Designing a nanobody against a DUF1508 domain-containing protein

The site on this DUF1508 domain-containing protein from Alphaproteobacteria poses a problem of polar chemistry. Its strands and loops present acidic and basic side chains among glycines, threonines and glutamines. A binder has to replace the water around these groups with suitable partners while accommodating charges of both signs.

Target sequence: MAGKFELYKDNGGEFRFRLKAGNGETVGTSEGYKQKASAENGIESVKTNAPNESRFEVKEGKNGKWYFNLKAANGQVILSSQGYASEAGAREGTGAVARAADGAKVDDQAI

Starting nanobody (VHH) sequence: DVQLQASGGGSVQAGGSLRLSCVASQNIDPVTPVGWYRQVPGSQRERVALISSRGIEYAGSVEGRFTISRDNAKNSIYLQMNNLKPEDSAVYYCRAFSFDDYWGQGTQVTVSS

The predicted pose of the binder on its target:
Amino acid sequence: MAGKFELYKDNGGEFRFRLKAGNGETVGTSEGYKQKASAENGIESVKTNAPNESRFEVKEGKNGKWYFNLKAANGQVILSSQGYASEAGAREGTGAVARAADGAKVDDQAI
Amino acid sequence: DVQLQASGGGSVQAGGSLRLSCVASQNIDPVTPVGWYRQVPGSQRERVALISSRGIEYAGSVEGRFTISRDNAKNSIYLQMNNLKPEDSAVYYCRAFSFDDYWGQGTQVTVSS
């Protein structure tokens, strides 16, 4: 089931997006962008890069939780995960991102 | 749950300097973007400085005068503010955000001419 992107203006006055899975769970969030068009380009970058498993970096943080970042070809982080209790959980999360992004539409809440 | 405690605000004359500090109650992952924002009453918060995967970014109005830094060993984020102007007067908020979005309580900076 395809997910959706929610594009919004955050409490810092910046544009961000989140990716929701088909069940409504948020599986990743973007950094902040000053321009709406930059956030829209970030959404397209997620769609382009999420099918490529090598663009995910899965790592353990200092707090013992596991995270992933989805990176563009230039190494910039375009989507970040929540903390997972295990490496396996984080890797399942990367799969959830790839599935959610495939065919996802944009709910533009920043109008 | 992470709490951010901002401090270091105060009153200074134009041309003066202040150093803001923000201490997190728990370890902040080094990859988590961190920043300083400011707000004048009746306006939206605006970004002053940010450390992220894209590097360090400043608002044009403060570039060359303000410096953001972080000390991950101390769970701290700093803003060195030099050559302060009256238009820099605001409440300054630190922020740490990626999946979760945490804000400090704010610290008042007042710059008199």

Residues are numbered sequentially along each chain, not by an antibody scheme. All structures and outcomes here are computed predictions, and none has been tested experimentally. Each mutation is made in the nanobody and compared with the reference, meaning the best design so far. CDR1, CDR2 and CDR3 are the nanobody's variable loops.

What does Ser98→Gly in CDR3 do to the starting design?

Result: The mutant scores below the reference. The backbone of Ser98 hydrogen-bonds to target Arg16 and Thr29, and glycine keeps those bonds, so the contacts do not explain the loss. Glycine may make the loop more flexible and costlier to hold in place.

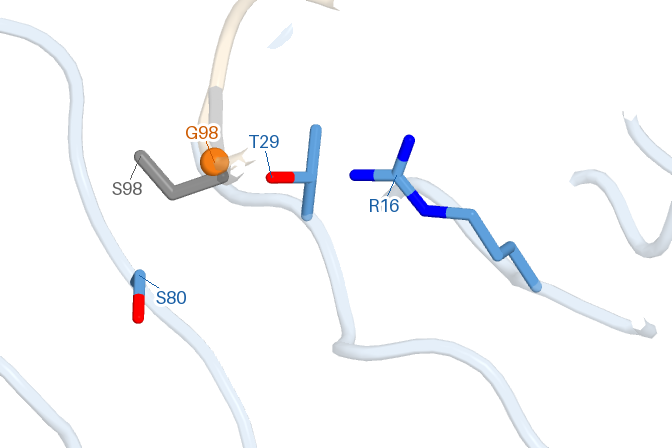
Ser98→Gly, with the old side chain in gray, the new residue in orange, and target Arg16, Thr29 and Ser80 in blue. Dashes in these pictures mark polar contacts in a single prediction; the discussion ignores those that don't recur across predictions.

How does Ala59→Tyr in CDR2 fare?

Result: It is predicted to be strongly deleterious. Ala59 has no consistent contact with the target, yet with tyrosine the nanobody can no longer be placed reliably. The cause may be indirect, such as a bulky ring disturbing the nanobody's own structure.

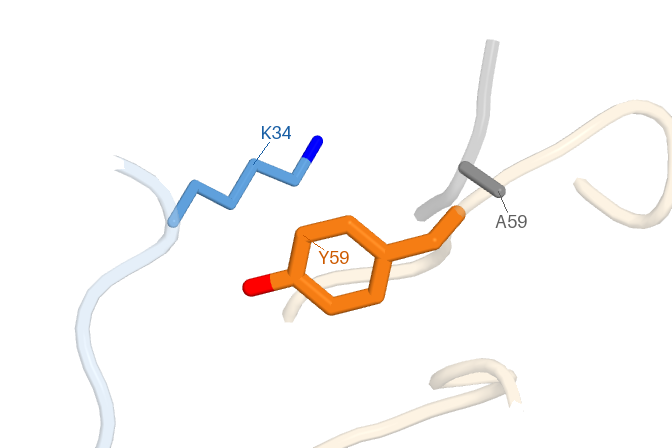
Ala59→Tyr, shown with target Lys34.

What about Ala59→Trp at the same position?

Result: This mutant also scores far below the reference, and its binding geometry is uncertain. Both aromatic replacements are costly, which suggests a limit on size, although no lost contact accounts for it.

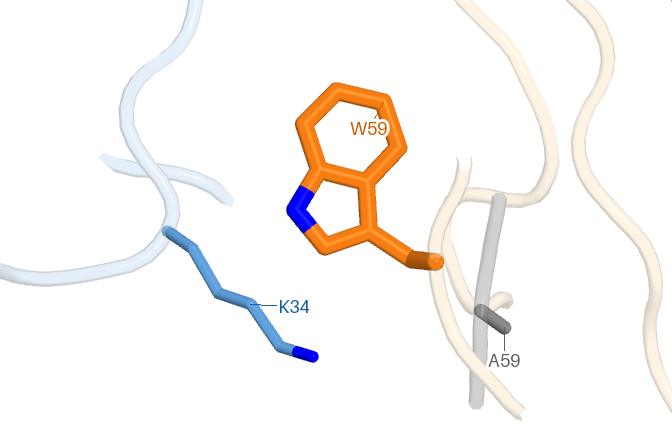
Ala59→Trp, shown with target Lys34.

What follows from Arg54→Gly in CDR2?

Result: Binding is predicted to weaken greatly. Arg54 forms a salt bridge with target Glu31, hydrogen-bonds to the backbone of Gly32 and rests against Gln76. Glycine has no side chain to do any of this, and no convincing complex emerges.

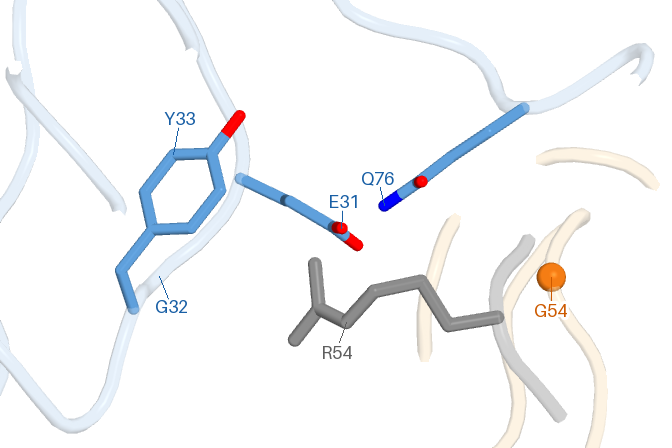
Arg54→Gly with target Glu31, Gly32, Tyr33 and Gln76.

How does Ser98→Gln in CDR3 compare with the reference?

Result: It is predicted to be deleterious. The backbone hydrogen bond to target Arg16 survives, but the one to Thr29 is lost. Since glycine also scores lower, serine may suit this loop by being compact without being too flexible.

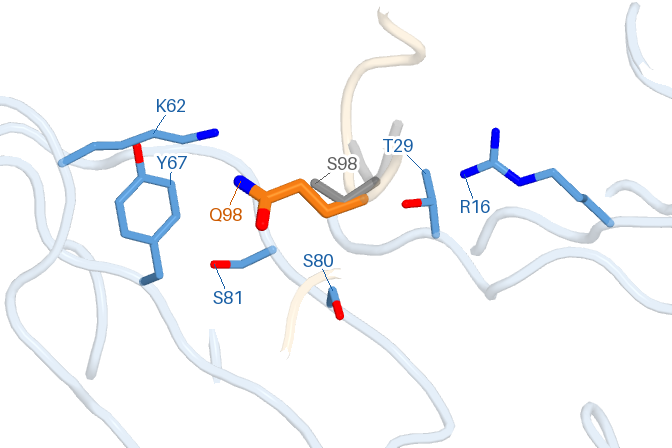
Ser98→Gln with target residues including Arg16, Thr29 and Ser80.

What is the effect of Val31→Ala in CDR1?

Result: The mutant scores far below the reference. Val31 only grazes target Lys59 and Asn69, but trimming it leaves the nanobody's placement uncertain. Such light contacts hardly explain the loss, so the branched side chain may help to shape CDR1.

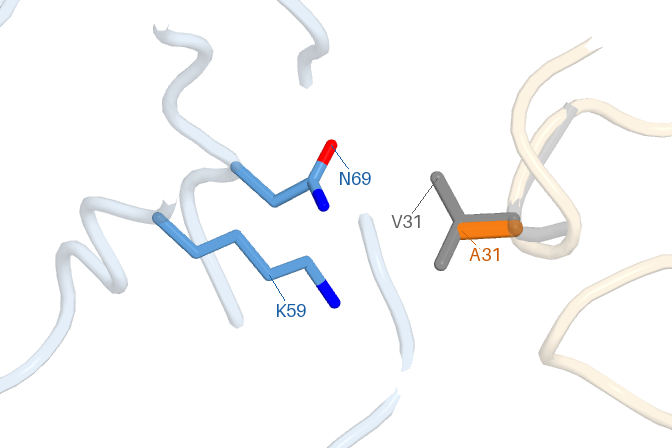
Val31→Ala, overlaid on the reference pose, with target Lys59 and Asn69.

What happens with Arg54→Tyr in CDR2?

Result: The mutation is predicted to be strongly deleterious. Tyrosine is large and can donate a hydrogen bond, but it cannot replace the salt bridge to target Glu31, and no reliable binding mode is found. Together with the glycine mutant, this suggests that arginine's charge and reach matter more than bulk.

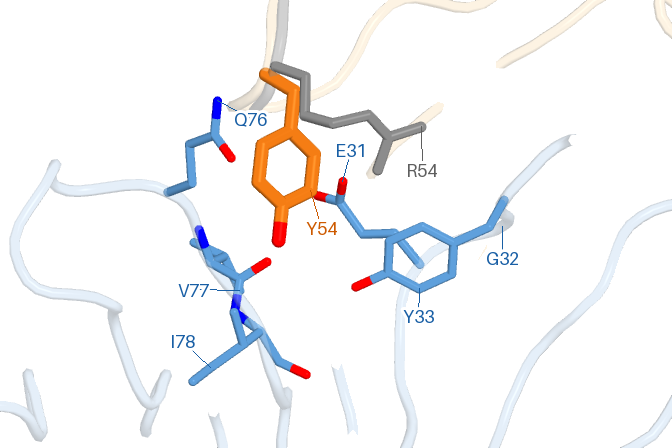
Arg54→Tyr, overlaid on the reference pose, with target residues including Glu31, Gly32 and Gln76.

Where does Asp29→Asn in CDR1 leave the design?

Result: It scores far below the reference. Asp29 lightly touches target Gly61 and Tyr67, whereas asparagine brushes only Tyr67. Over in CDR2, nanobody Ser53 and Arg54 lose their hydrogen bonds to the target backbone at Val77 and Gly32, respectively. Removing the charge at nearly constant size may therefore shift how the whole nanobody sits.

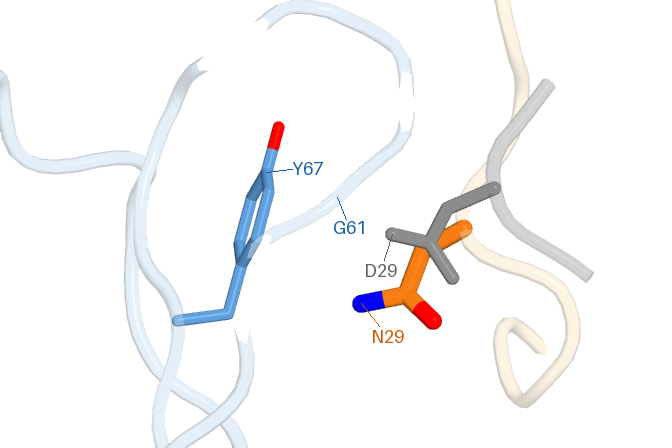
Asp29→Asn with target Gly61 and Tyr67.

What does Phe99→Asn do in CDR3?

Result: It is predicted to weaken binding sharply. Phe99 lies against target Thr26, Gly28, Thr29, Ser81 and Gln82, and its backbone hydrogen-bonds to Thr29. With asparagine the complex is poorly defined. A flat ring can cover the backbone and side-chain carbons of even a polar patch, which a small amide probably cannot match.

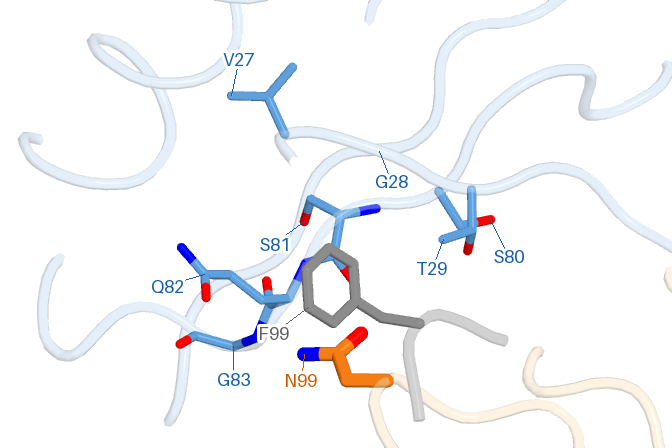
Phe99→Asn, overlaid on the reference pose, with target residues including Gly28, Thr29, Ser81 and Gln82.

How does Val31→His in CDR1 turn out?

Result: This mutation is predicted to be strongly deleterious. Valine's faint contacts with target Lys59 and Asn69 give way to an uncertain arrangement. Both a smaller residue and a larger, more polar one fare badly, consistent with a need for valine's shape.

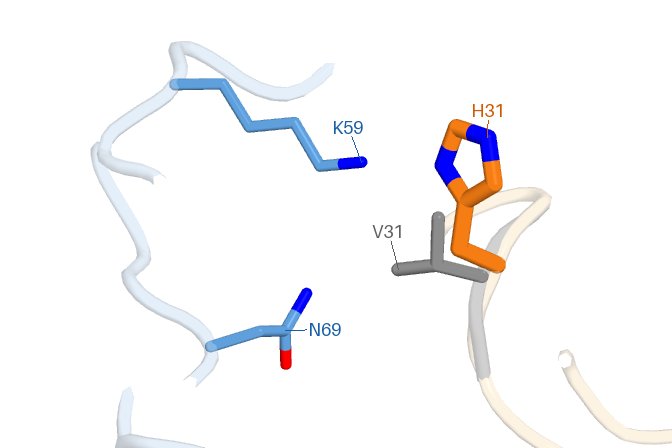
Val31→His, overlaid on the reference pose, with target Lys59 and Asn69.

What comes of Phe97→Tyr in CDR3?

Result: It is predicted to be about neutral, and the reference keeps phenylalanine. Either ring lies against target Arg16. Tyrosine also contacts target Glu31 and Gly32 and hydrogen-bonds to the Gly32 backbone, while nanobody Arg47 no longer sits close to the like charge of target Lys34. The new bond may merely repay the cost of taking the hydroxyl out of water.

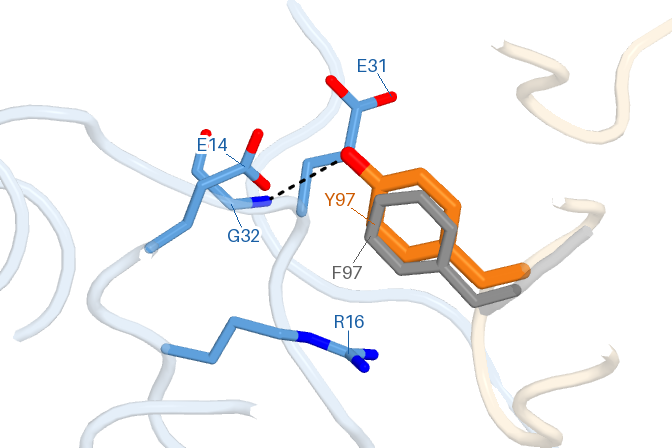
Phe97→Tyr with target Glu14, Arg16, Glu31 and Gly32.

And what of Phe97→Asp?

Result: The mutant scores far below the reference. The ring that covers target Arg16 is gone, and the nanobody has no dependable placement. Aspartate could in principle pair with arginine, but target Glu14 and Glu31 are also nearby. Lost packing and charge repulsion are both plausible causes.

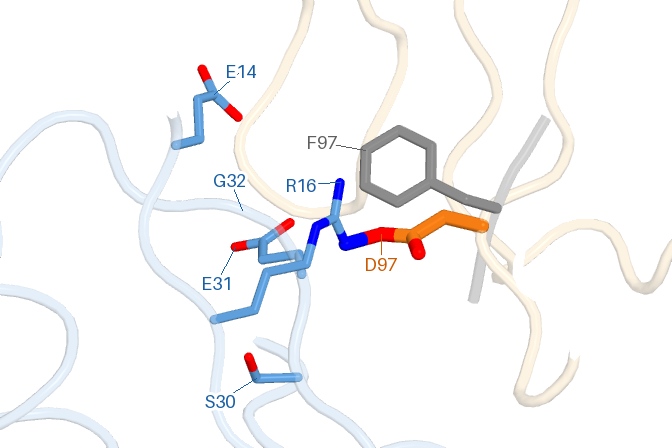
Phe97→Asp with target Glu14, Arg16, Ser30, Glu31 and Gly32.

How does the design respond to Ser53→Tyr in CDR2?

Result: Predicted binding weakens greatly. Ser53 hydrogen-bonds to target Glu31 through both backbone and side chain, and it nestles against Val77 while bonding to that residue's backbone. Tyrosine gives no well-defined complex, probably because its ring cannot fit this close network.

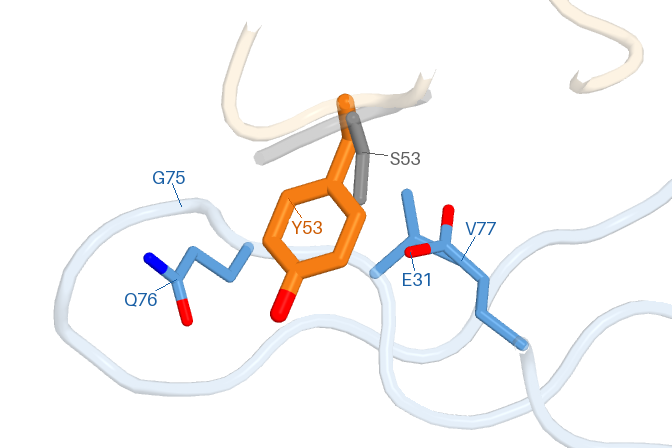
Ser53→Tyr, overlaid on the reference pose, with target Glu31, Gly75, Gln76 and Val77.

What is the outcome of Asp101→Trp in CDR3?

Result: It is predicted to be strongly deleterious. Asp101 makes only marginal contact with target Arg16, yet the tryptophan mutant cannot be positioned with confidence. The negative charge may help near that arginine, or the large ring may distort the loop.

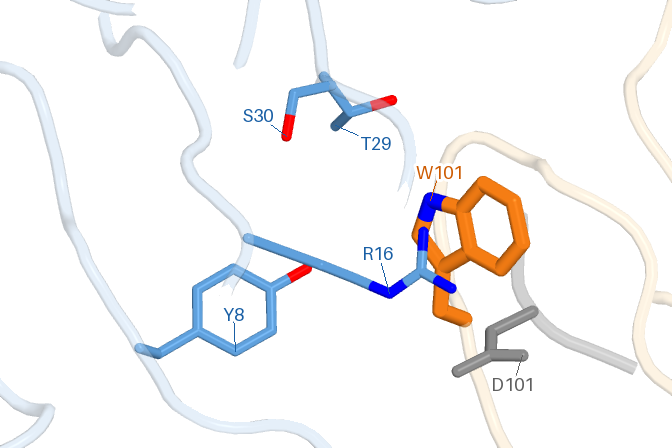
Asp101→Trp with target Tyr8, Arg16, Thr29 and Ser30.

What happens with Pro33→Glu in CDR1?

Result: The mutation is predicted to be beneficial, and this mutant becomes the reference. Proline simply rests against target Glu31. Glutamate keeps that contact and adds a salt bridge to target Arg16 and a hydrogen bond to the Gly32 backbone. Elsewhere, nanobody Pro30 now meets target Tyr67 and nanobody Thr32 hydrogen-bonds to target Glu31.

There are costs as well, since the new carboxylate lies near the like charge of target Glu31, and nanobody Ser98 loses its backbone bond to target Arg16. The gains appear to outweigh them.

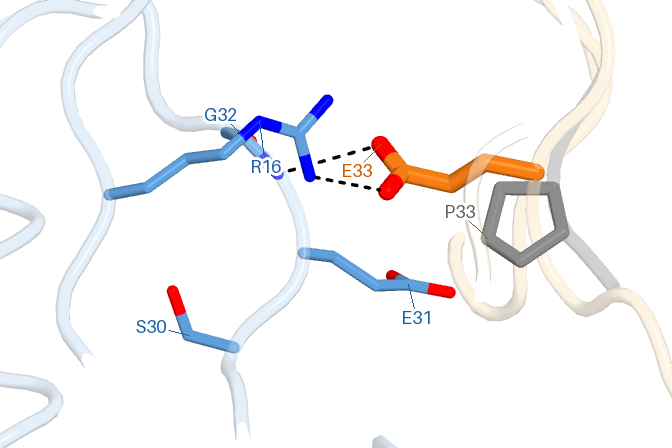
Pro33→Glu with target Arg16, Ser30, Glu31 and Gly32.

With Glu33 carried forward, what does Arg54→Ser do in CDR2?

Result: The mutant scores below the reference. Serine only skims target Glu31 and Gln76, giving up the salt bridge and the hydrogen bond to Gly32. This again points to the value of a long, positively charged side chain here.

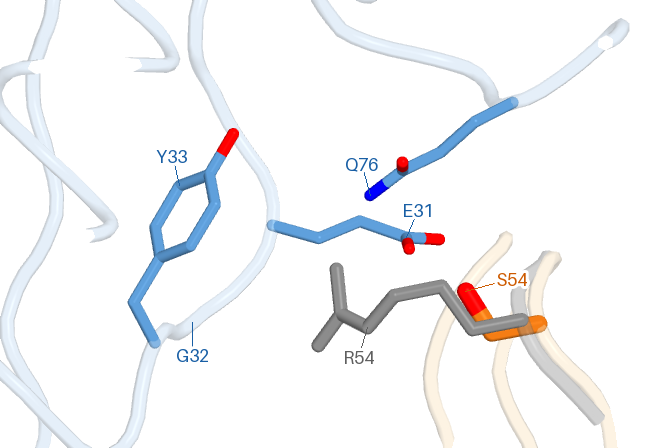
Arg54→Ser with target Glu31, Gly32, Tyr33 and Gln76.

How does Pro30→Tyr in CDR1 fare?

Result: It is predicted to strengthen binding greatly, and the reference now carries both Tyr30 and Glu33. Like proline, tyrosine sits against target Tyr67, and neighbouring nanobody Asp29 now settles onto target Gly61. The contacts change little for so large a gain. An aromatic ring may offer Tyr67 a broader face, and removing proline may let the loop adjust.

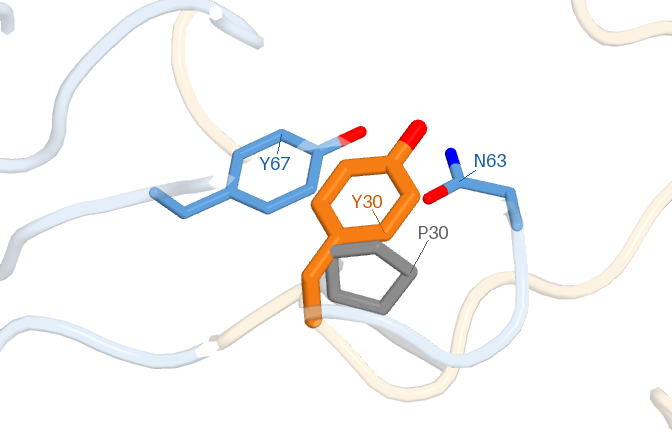
Pro30→Tyr with target Asn63 and Tyr67.

What follows from Tyr30→Trp at that position?

Result: The mutant scores about level with the reference, so tyrosine stays. Tryptophan keeps the contact with target Tyr67 and also reaches Asn63. Either aromatic side chain seems sufficient, with no evident reward for extra size.

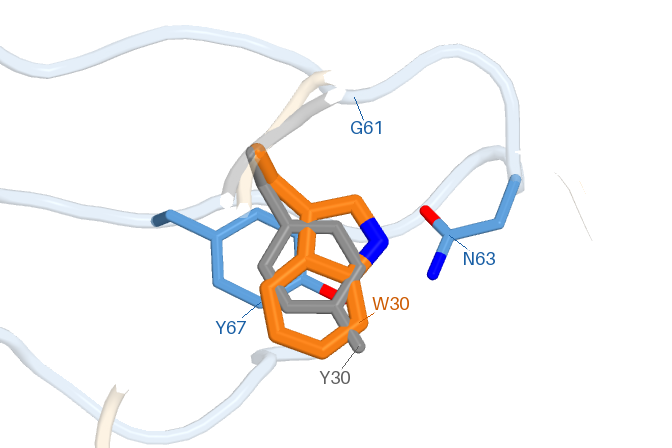
Tyr30→Trp with target Gly61, Asn63 and Tyr67.

What is the effect of Phe99→Gly in CDR3?

Result: Binding is predicted to weaken. The ring's broad packing and the backbone hydrogen bond shrink to a faint touch on target Thr29. Nanobody Phe97 gains contact with Thr29, apparently without making up the loss. The drop is smaller than for Phe99→Asn, but the references differ, so this does not show that glycine is the better replacement.

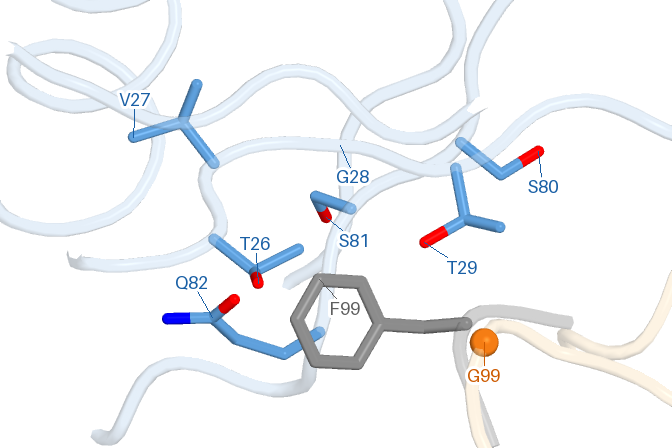
Phe99→Gly with target residues including Thr26, Gly28, Thr29, Ser81 and Gln82.

The best design overall is Pro30→Tyr/Pro33→Glu. It scores far above the starting nanobody, and its interface is predicted with confidence.

Final sequence: DVQLQASGGGSVQAGGSLRLSCVASQNIDYVTEVGWYRQVPGSQRERVALISSRGIEYAGSVEGRFTISRDNAKNSIYLQMNNLKPEDSAVYYCRAFSFDDYWGQGTQVTVSS

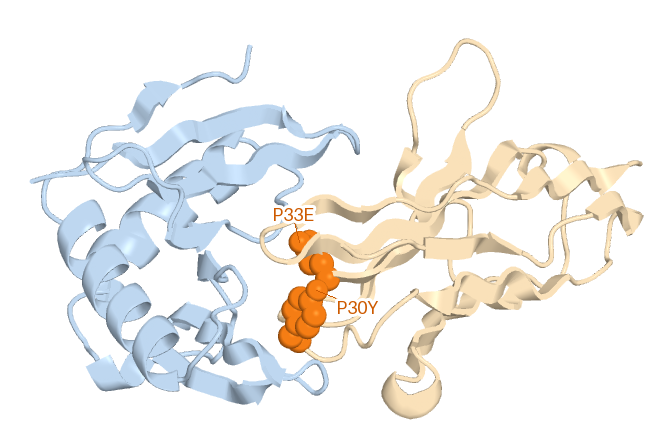
The final complex, with the target in pale blue, the nanobody in pale orange, and the side chains from Pro30→Tyr/Pro33→Glu as orange spheres.

For this target, the predictions favor well-placed charges supported by aromatic packing. On the nanobody, that means glutamate at position 33 to pair with target Arg16, arginine at 54 to pair with target Glu31, and a small hydrogen-bonding serine at 53. Aromatic side chains are favored at 30 (tyrosine or tryptophan against target Tyr67), at 97 (phenylalanine or tyrosine against target Arg16) and at 99 (phenylalanine over the patch around target Gly28 and Thr29). Framework Tyr37, Arg47, Arg95 and Trp103 complete the modelled interface around target Asp10 to Glu14, though no mutant tests them.

The predictions disfavor removing the charge at nanobody position 54, giving up the rings at 97 or 99, and placing large aromatics at 53, 59 or 101. They also favor keeping the nanobody's Asp29, Val31 and Ser98. A position with little direct contact is not necessarily free to change.